Researcher: The binder covers a largely hydrophobic helical stretch of an SRPBCC family protein, plus a neighbouring strand and loops.

The target is MQVAENFVTSAEPAIVWKVLADVERWHEWTPTVLEIKPLGNSGMVVGARYRVVQPRLRPAVYQVTECVPDRRFTWVQRFPGAAMVADHRITQREASTEVELSFSSSGLLGNIVGKVFSRLITNYVRTEARSLKHRCESGI

The starting 68-residue minibinder is MKDKEFMEALKILAEFADKHPDSLENEKYQELLMDLAASGSEEALGELIKFLYETNPNFRKFIKKLKQ

Here is the predicted structure of the unmutated complex.
């Protein structure tokens, strides 16, 4: 299962990145996050692990597997029979910035979860994208 | 451990979910599935399968067909 949401903003890539990479403050701008805390040293770097708490979902641990400042980061939750991948991409266009948020699930258990919770996951990715756009454009 | 048995049980559950997606809209199944997703444990998978077998006629019928 895969879900993606895109938006375009006048905010510069560095501004979008500053909001996205500061994952401990996501609870301030998206209702899809109750809490994100590091399980070690804080910071957006490959290998960093975060405990993510969202409404109606169990707490999950995500580990950063890719990080390119101002451009993208990816983090992954793994358990037997499943991989859950969240990807965050920032692309500079001529007069604007394009942002894509995506979530995918794979493996036998990941496919079951993706099928059963597809409406909830789709709603969360969409809400997160709208909230991110609002945050980036509000100047805060 | 029973990694082979765990994966076989997941395969059975995945096939059932594919054939009967609406059968899993029950709140209790979703809670047990979330517990399984959070833990990845044999115990959590066993609880979900046991509860499905006890409460879901489509799942019982599906399991019986697999034995044939």
């Amino acid at each position: 299962m895969q879900v993606a949401e895109n938006f375009v903003t006048s905010a510069e890539p560095a501004i979008v990145w500053k909001v996205l990479a500061d994952v401990e403050r996501w609870h301030e701008w998206t209702p899809t996050v109750l809490e994100i805390k590091p399980l070690g040293n804080s910071g957006m770097v490959v290998g960093a692990r975060y405990r993510v708490v969202q409404p109606r979902l169990r707490p999950a641990v995500y580990q950063v597997t890719e990080c390119v400042p101002d451009r993208r980061f990816t983090w992954v939750q793994r358990f037997p029979g499943a991989a859950m991948v969240a990807d965050h991409r920032i692309t500079q266009r001529e007069a604007s910035t394009e942002v894509e948020l995506s979530f995918s699930s794979s493996g036998l258990l990941g496919n079951i979860v993706g099928k059963v919770f597809s409406r909830l996951i789709t709603n969360y990715v969409r809400t997160e994208a709208r909230s991110l756009k609002h945050r980036c454009e509000s100047g805060i | 451990m029973k990694d082979k048995e765990f994966m076989e049980a997941l395969k059975i559950l995945a096939e059932f979910a594919d054939k009967h997606p609406d059968s899993l809209e029950n709140e209790k199944y979703q809670e047990l599935l979330m517990d399984l997703a959070a833990s990845g444990s044999e115990e959590a998978l066993g609880e979900l399968i046991k509860f499905l077998y006890e409460t879901n006629p489509n799942f019982r019928k599906f399991i019986k067909k697999l034995k044939q």

Modeller: The binder's first two helices lie against target Leu108, Leu109, Ile112, Val113, Val116 and Phe117, with Arg58, Phe79, Pro80 and Lys115 around them. All structures and outcomes here come from computation, not experiment. Each candidate is compared with the reference, the best design so far.

Researcher: Binder Phe6, in helix 1, rests on target Pro80. What does Phe6 to Trp do?

Modeller: The modelled interaction is about the same. Trp finds no lasting contact, so this one seems dispensable.

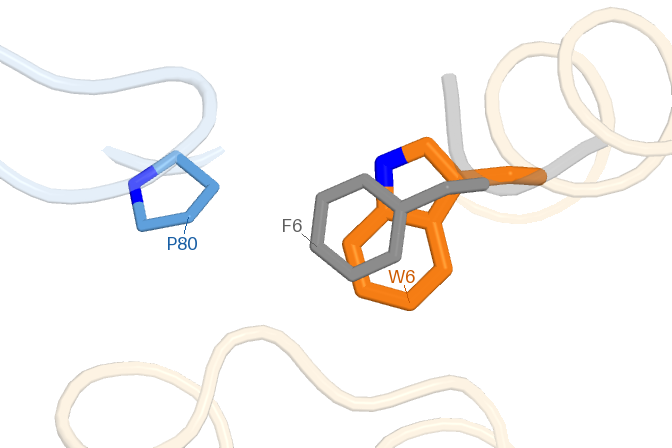
Phe6 to Trp near Pro80, with the old side chain gray, the new one orange and target residues blue. Throughout, dashed lines are the polar contacts of just the one model drawn; some don't hold up in repeat predictions, and the text doesn't count them.

Researcher: What about Ala17 to Val with Ala38 to Asp? Ala17 grazes target Lys115, and Ala38, in helix 2, sits against target Arg58.

Modeller: This candidate far outperforms the start in silico and becomes the reference. Val17 packs against target Lys115 and Val116, while Asp38 and the binder's Glu31 backbone engage Arg58. Added burial and charge pairing could both contribute.

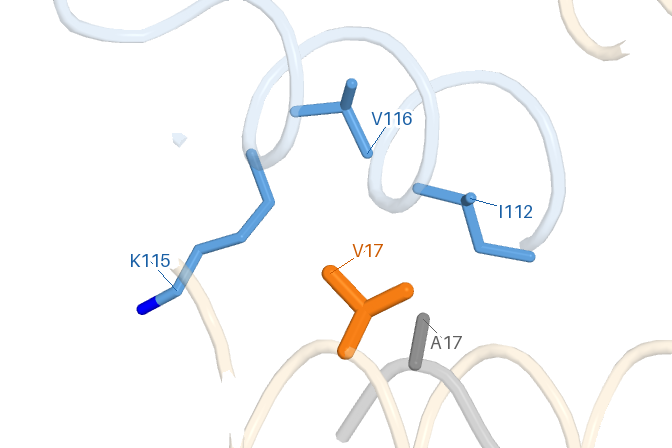
Ala17 to Val beside target Ile112, Lys115 and Val116.

Researcher: Binder loop residue Leu24 touches target Val116, and Asp38 pairs with Arg58. And Leu24 to Asn with Asp38 to Asn?

Modeller: The modelled interaction gets weaker. Asn24 adds a hydrogen bond to the target's Lys115 backbone, but neutral Asn38 loses the salt bridge. Either mutation could be responsible.

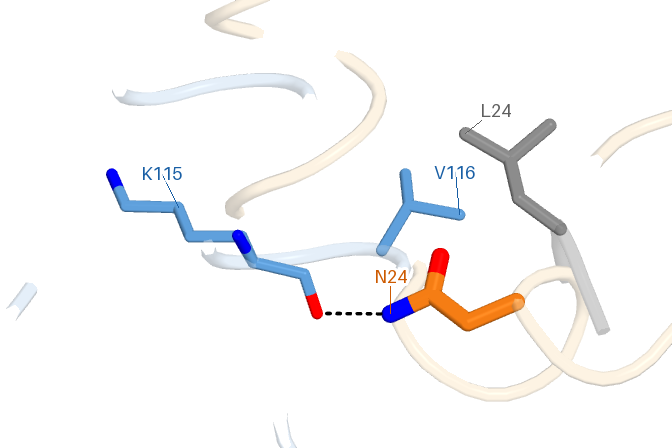
Leu24 to Asn beside target Lys115 and Val116.

Researcher: Binder Ala14 lies against target Leu108 and Ile112, and Glu31 bonds to Arg58 through its backbone. How do Ala14 to Arg and Glu31 to Ser fare?

Modeller: They underperform badly in silico, with no reliable pose. A long, charged arginine may not fit that hydrophobic spot, though its effect is not isolated.

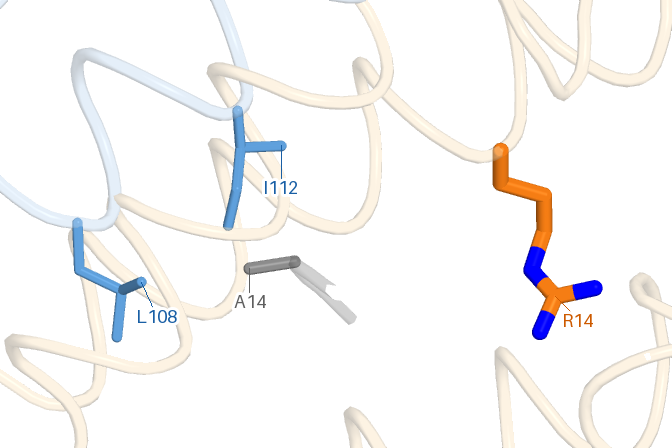
Ala14 to Arg, overlaid on the reference pose, with target Leu108 and Ile112.

Researcher: Binder Lys11 leans on target Leu108. What about Lys11 to Tyr?

Modeller: It underperforms in silico. Tyr still touches Leu108, so the contacts offer no explanation.

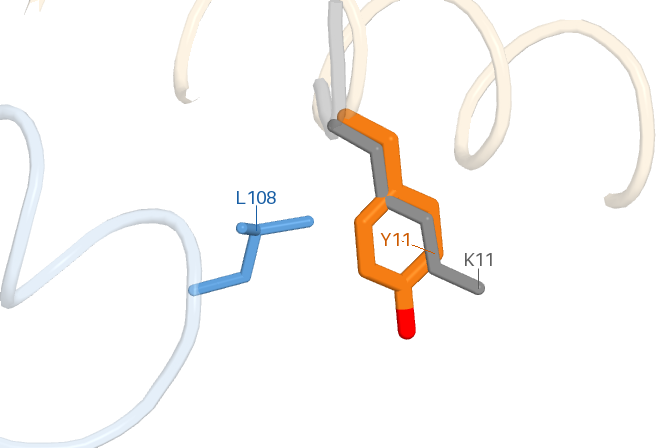
Lys11 to Tyr beside target Leu108.

Researcher: And Lys11 to Arg with Leu33 to Tyr? Binder Leu33, in helix 2, nestles against target Ile112, Val113 and Val116.

Modeller: The modelled interaction gets much weaker, and the binder cannot be placed with confidence. Tyr33 may crowd that hydrophobic centre, but Arg11 could contribute.

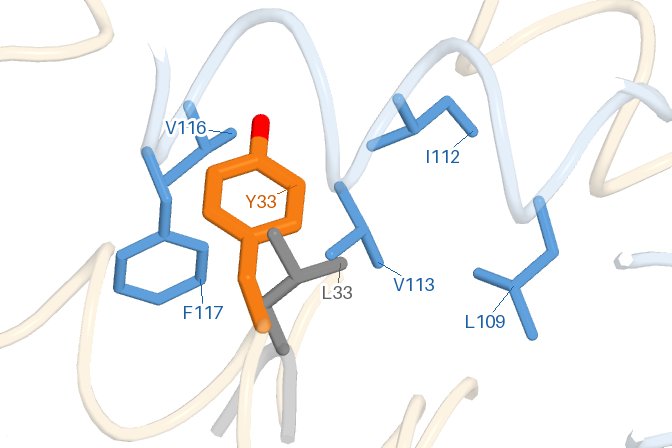
Leu33 to Tyr among target Leu109, Ile112, Val113, Val116 and Phe117.

Researcher: What if Lys11 to Ala shortens the side chain on Leu108?

Modeller: The candidate is level with the reference in silico. Ala hardly reaches Leu108, suggesting that this contact adds little.

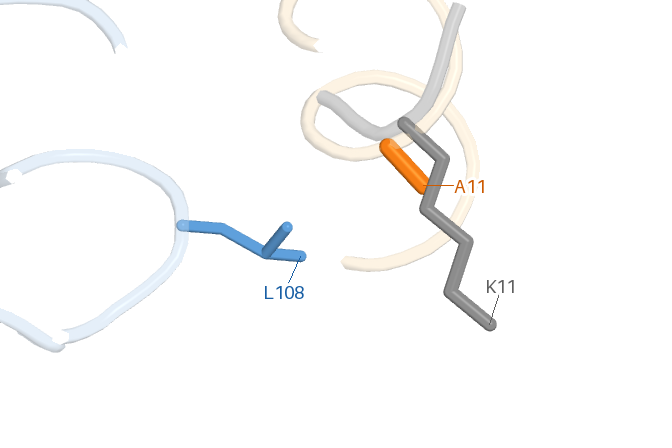
Lys11 to Ala beside target Leu108.

Researcher: Binder Leu36 meets target Leu109. How does Leu36 to Ala compare?

Modeller: There is little change in silico. Ala only brushes Leu109, but binder Ala37 now reaches it and Met34 gains target Phe79 and Val113, perhaps compensating.

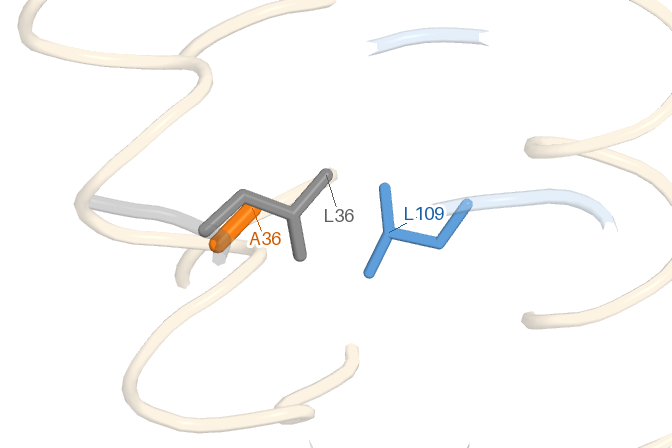
Leu36 to Ala beside target Leu109.

Researcher: In helix 2, Gln30 touches target Phe117, while Met34 lies against Phe117 and Arg58, also bonding to Arg58 through its backbone. What of Gln30 to Lys with Met34 to His?

Modeller: The pair underperforms by a wide margin in silico. Both still touch Phe117 and His34 hydrogen-bonds to Arg58, but binder Glu31 loses its backbone bond. Added positive charge or poorer hydrophobic packing might be responsible.

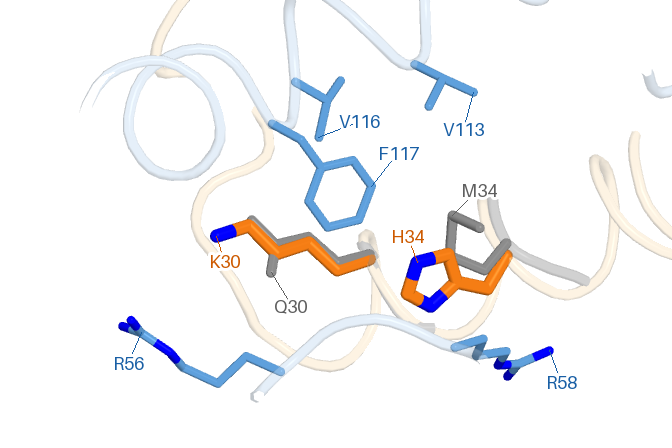
Gln30 to Lys and Met34 to His near target Arg58, Val116 and Phe117.

Researcher: Binder Leu10 and Lys11 both contact target Leu108. What about Leu10 to Phe with Lys11 to Gly?

Modeller: The modelled interaction weakens sharply, although Phe10 also reaches target Leu109 and Ile112. The ring may fit awkwardly, or glycine, which scarcely touches Leu108, may destabilize the helix.

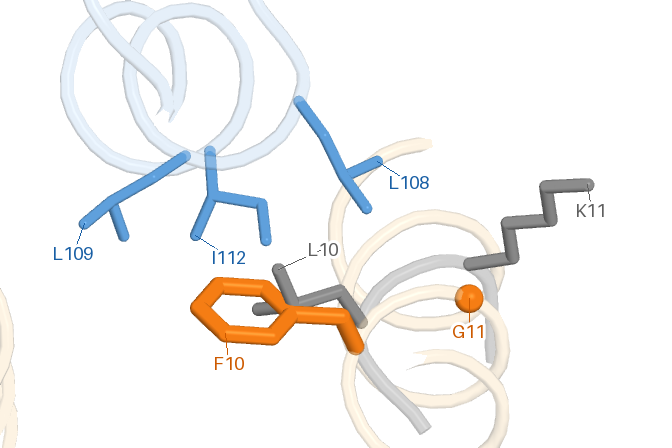
Leu10 to Phe and Lys11 to Gly near target Leu108, Leu109 and Ile112.

Researcher: Binder Asp38 has its salt bridge to target Arg58. What does Asp38 to Glu do?

Modeller: It outperforms the reference in silico and replaces it. Glu38 keeps the bridge and reaches target Phe79, as does binder Met34. The extra methylene probably lets it pair with the charge and pack against the ring together.

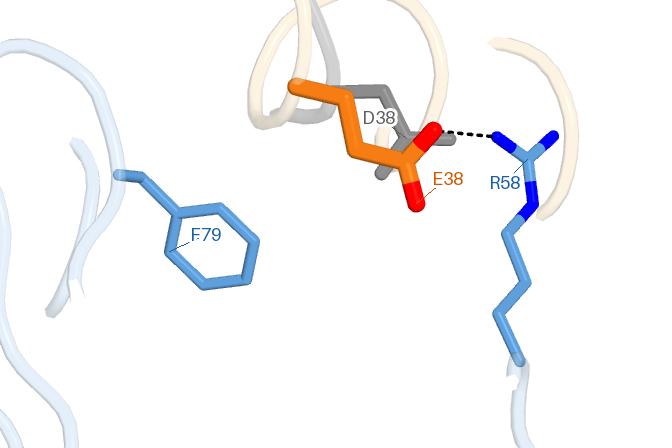
Asp38 to Glu beside target Arg58 and Phe79.

Researcher: With Leu24 on target Val116 and Glu38 on Arg58 and Phe79, how about Leu24 to Asn plus Glu38 to Asp?

Modeller: The modelled interaction gets weaker. Asn24 bonds to the target's Lys115 backbone, but binder positions 34 and 38 lose Phe79. That fits a preference for Glu, leaving Asn24's share unclear.

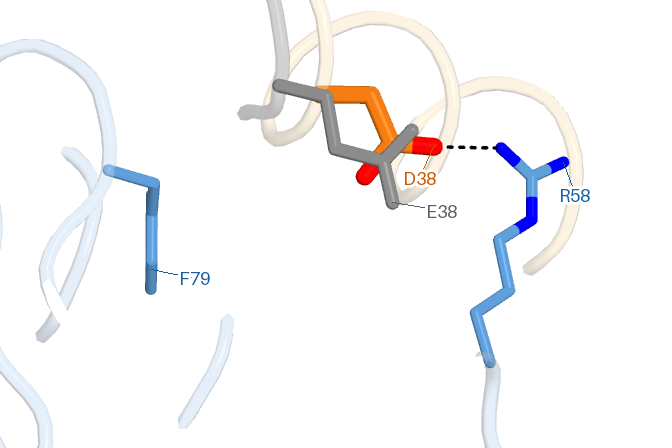
Glu38 to Asp beside target Arg58 and Phe79.

Researcher: Binder Met34 now spans target Arg58, Phe79 and Phe117, and loop residue Gly40 skims Pro80. And Met34 to Gln with Gly40 to Ser?

Modeller: This candidate underperforms in silico. Ser40 settles against Pro80 and Gln34 bonds to the Arg58 backbone, but Gln34 and Glu38 both lack the Phe79 contact, a plausible cost.

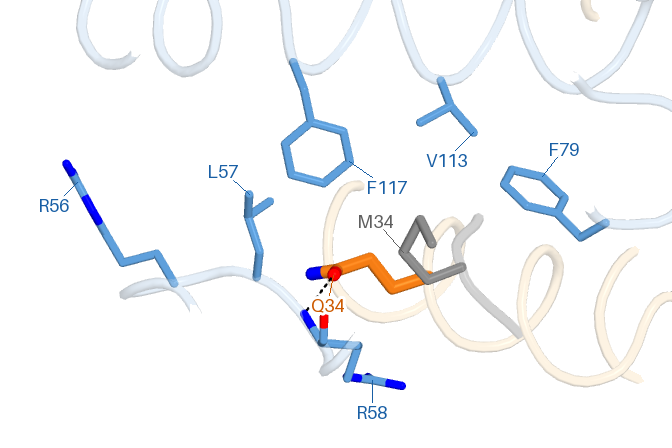
Met34 to Gln near target Arg58, Phe79 and Phe117.

Researcher: And Met34 to Gln alone, from those same contacts?

Modeller: The modelled interaction is again weaker, so Ser40 is not needed for a loss. The same hydrogen bond forms and the same Phe79 packing goes. An amide apparently cannot replace methionine's flexible, nonpolar chain between these aromatic rings.

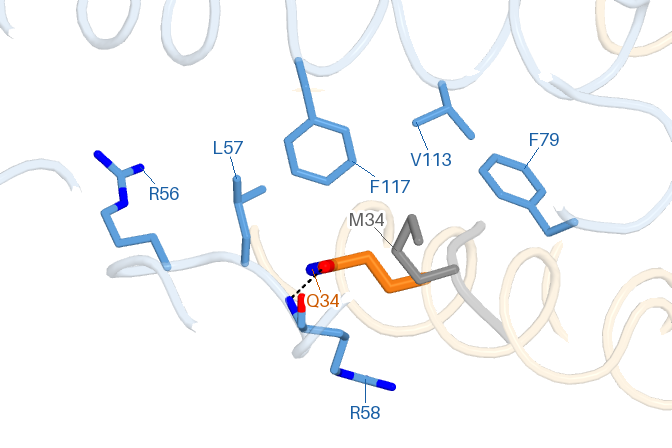
Met34 to Gln among target Leu57, Arg58, Phe79, Val113 and Phe117.

Researcher: What about Leu24 to Asn with Leu36 to Phe, where the binder's leucines touch target Val116 and Leu109 respectively?

Modeller: They underperform in silico. Both contacts persist, but binder Glu25 loses a salt bridge to target Arg119. Asn24 may disturb its loop, though it never appears without another mutation.

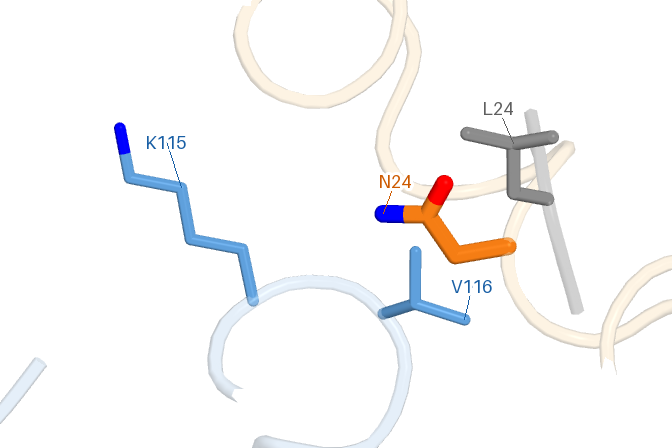
Leu24 to Asn near target Lys115 and Val116.

Researcher: Binder Glu31 meets target Arg58 through its backbone. How does Glu31 to Asp fare?

Modeller: It roughly ties in silico, so the reference stays. Asp31 keeps that bond and adds a salt bridge, perhaps redundant because binder Asp35 and Glu38 already pair with Arg58.

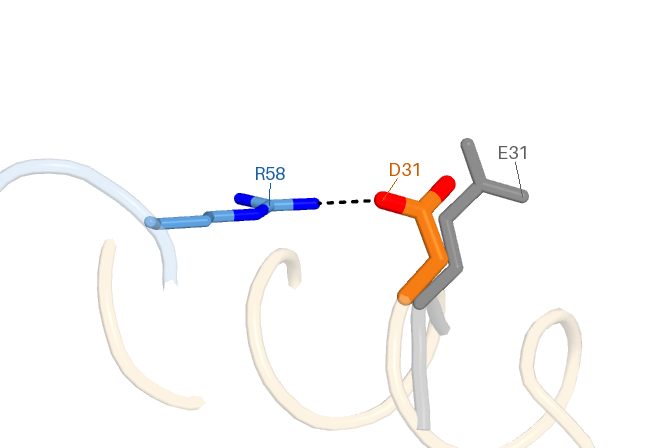
Glu31 to Asp beside target Arg58.

Researcher: What happens with Glu25 to Asp and Met34 to Gln? Glu25 pairs with target Arg119, and Met34 contacts Arg58, Phe79 and Phe117.

Modeller: The modelled interaction weakens. Asp25 preserves the bridge, while the Phe79 packing disappears again. Gln34 is probably enough to explain the loss.

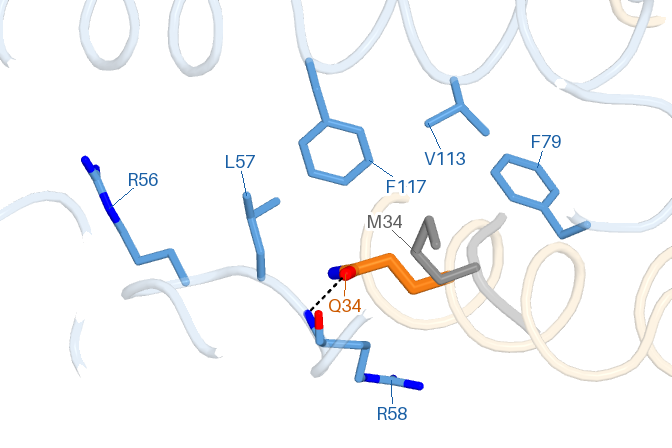
Met34 to Gln beside target Arg58, Phe79 and Phe117.

Researcher: Binder Leu10 rests on target Leu108. What about Leu10 to Arg?

Modeller: It underperforms in silico. Arg still touches Leu108, but its charged tip probably suits these hydrophobic surroundings less well than leucine does.

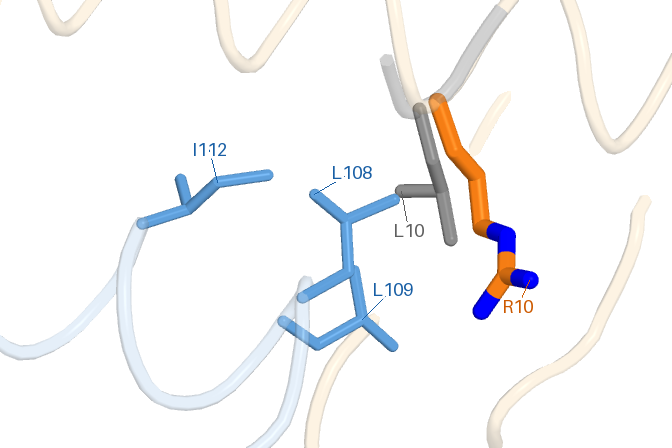
Leu10 to Arg near target Leu108, Leu109 and Ile112.

Researcher: Which design comes out best overall?

Modeller: The one carrying Ala17 to Val and Ala38 to Glu. It far outperforms the start in silico, with a confidently predicted interface.

Its sequence is MKDKEFMEALKILAEFVDKHPDSLENEKYQELLMDLAESGSEEALGELIKFLYETNPNFRKFIKKLKQ

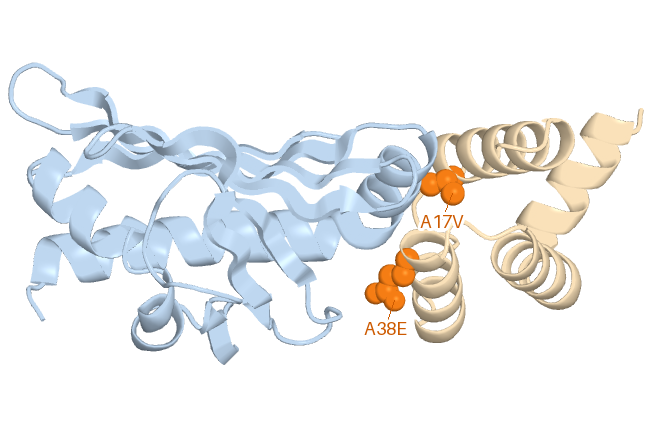
The final complex, with the target pale blue, the binder pale orange and the side chains that differ from the start as orange spheres.

Researcher: So what does this target want from a binder?

Modeller: The predictions favor a snug nonpolar face on the target's helical stretch: binder Leu10 and Ala14 at Leu108, Leu13 and Leu33 at Ile112, and Val17 and Leu24 at Val116. They favor Met34 between target Phe79 and Phe117, and Glu38 reaching both Arg58 and Phe79. Binder Asp18, Glu25 and Asp35 supply acidic partners for target Lys115, Arg119 and Arg58. Binder positions 11 and 36 each tolerate alanine, position 6 tryptophan and position 31 aspartate.

They argue against Arg10, Tyr11 and Gln34 in the binder, and against shortening Glu38. Arg14, Asn24, Tyr33, His34 and Phe10 with Gly11 are also suspect, though only from paired mutations. At this site, an extra hydrogen bond is not predicted to make up for lost hydrophobic packing.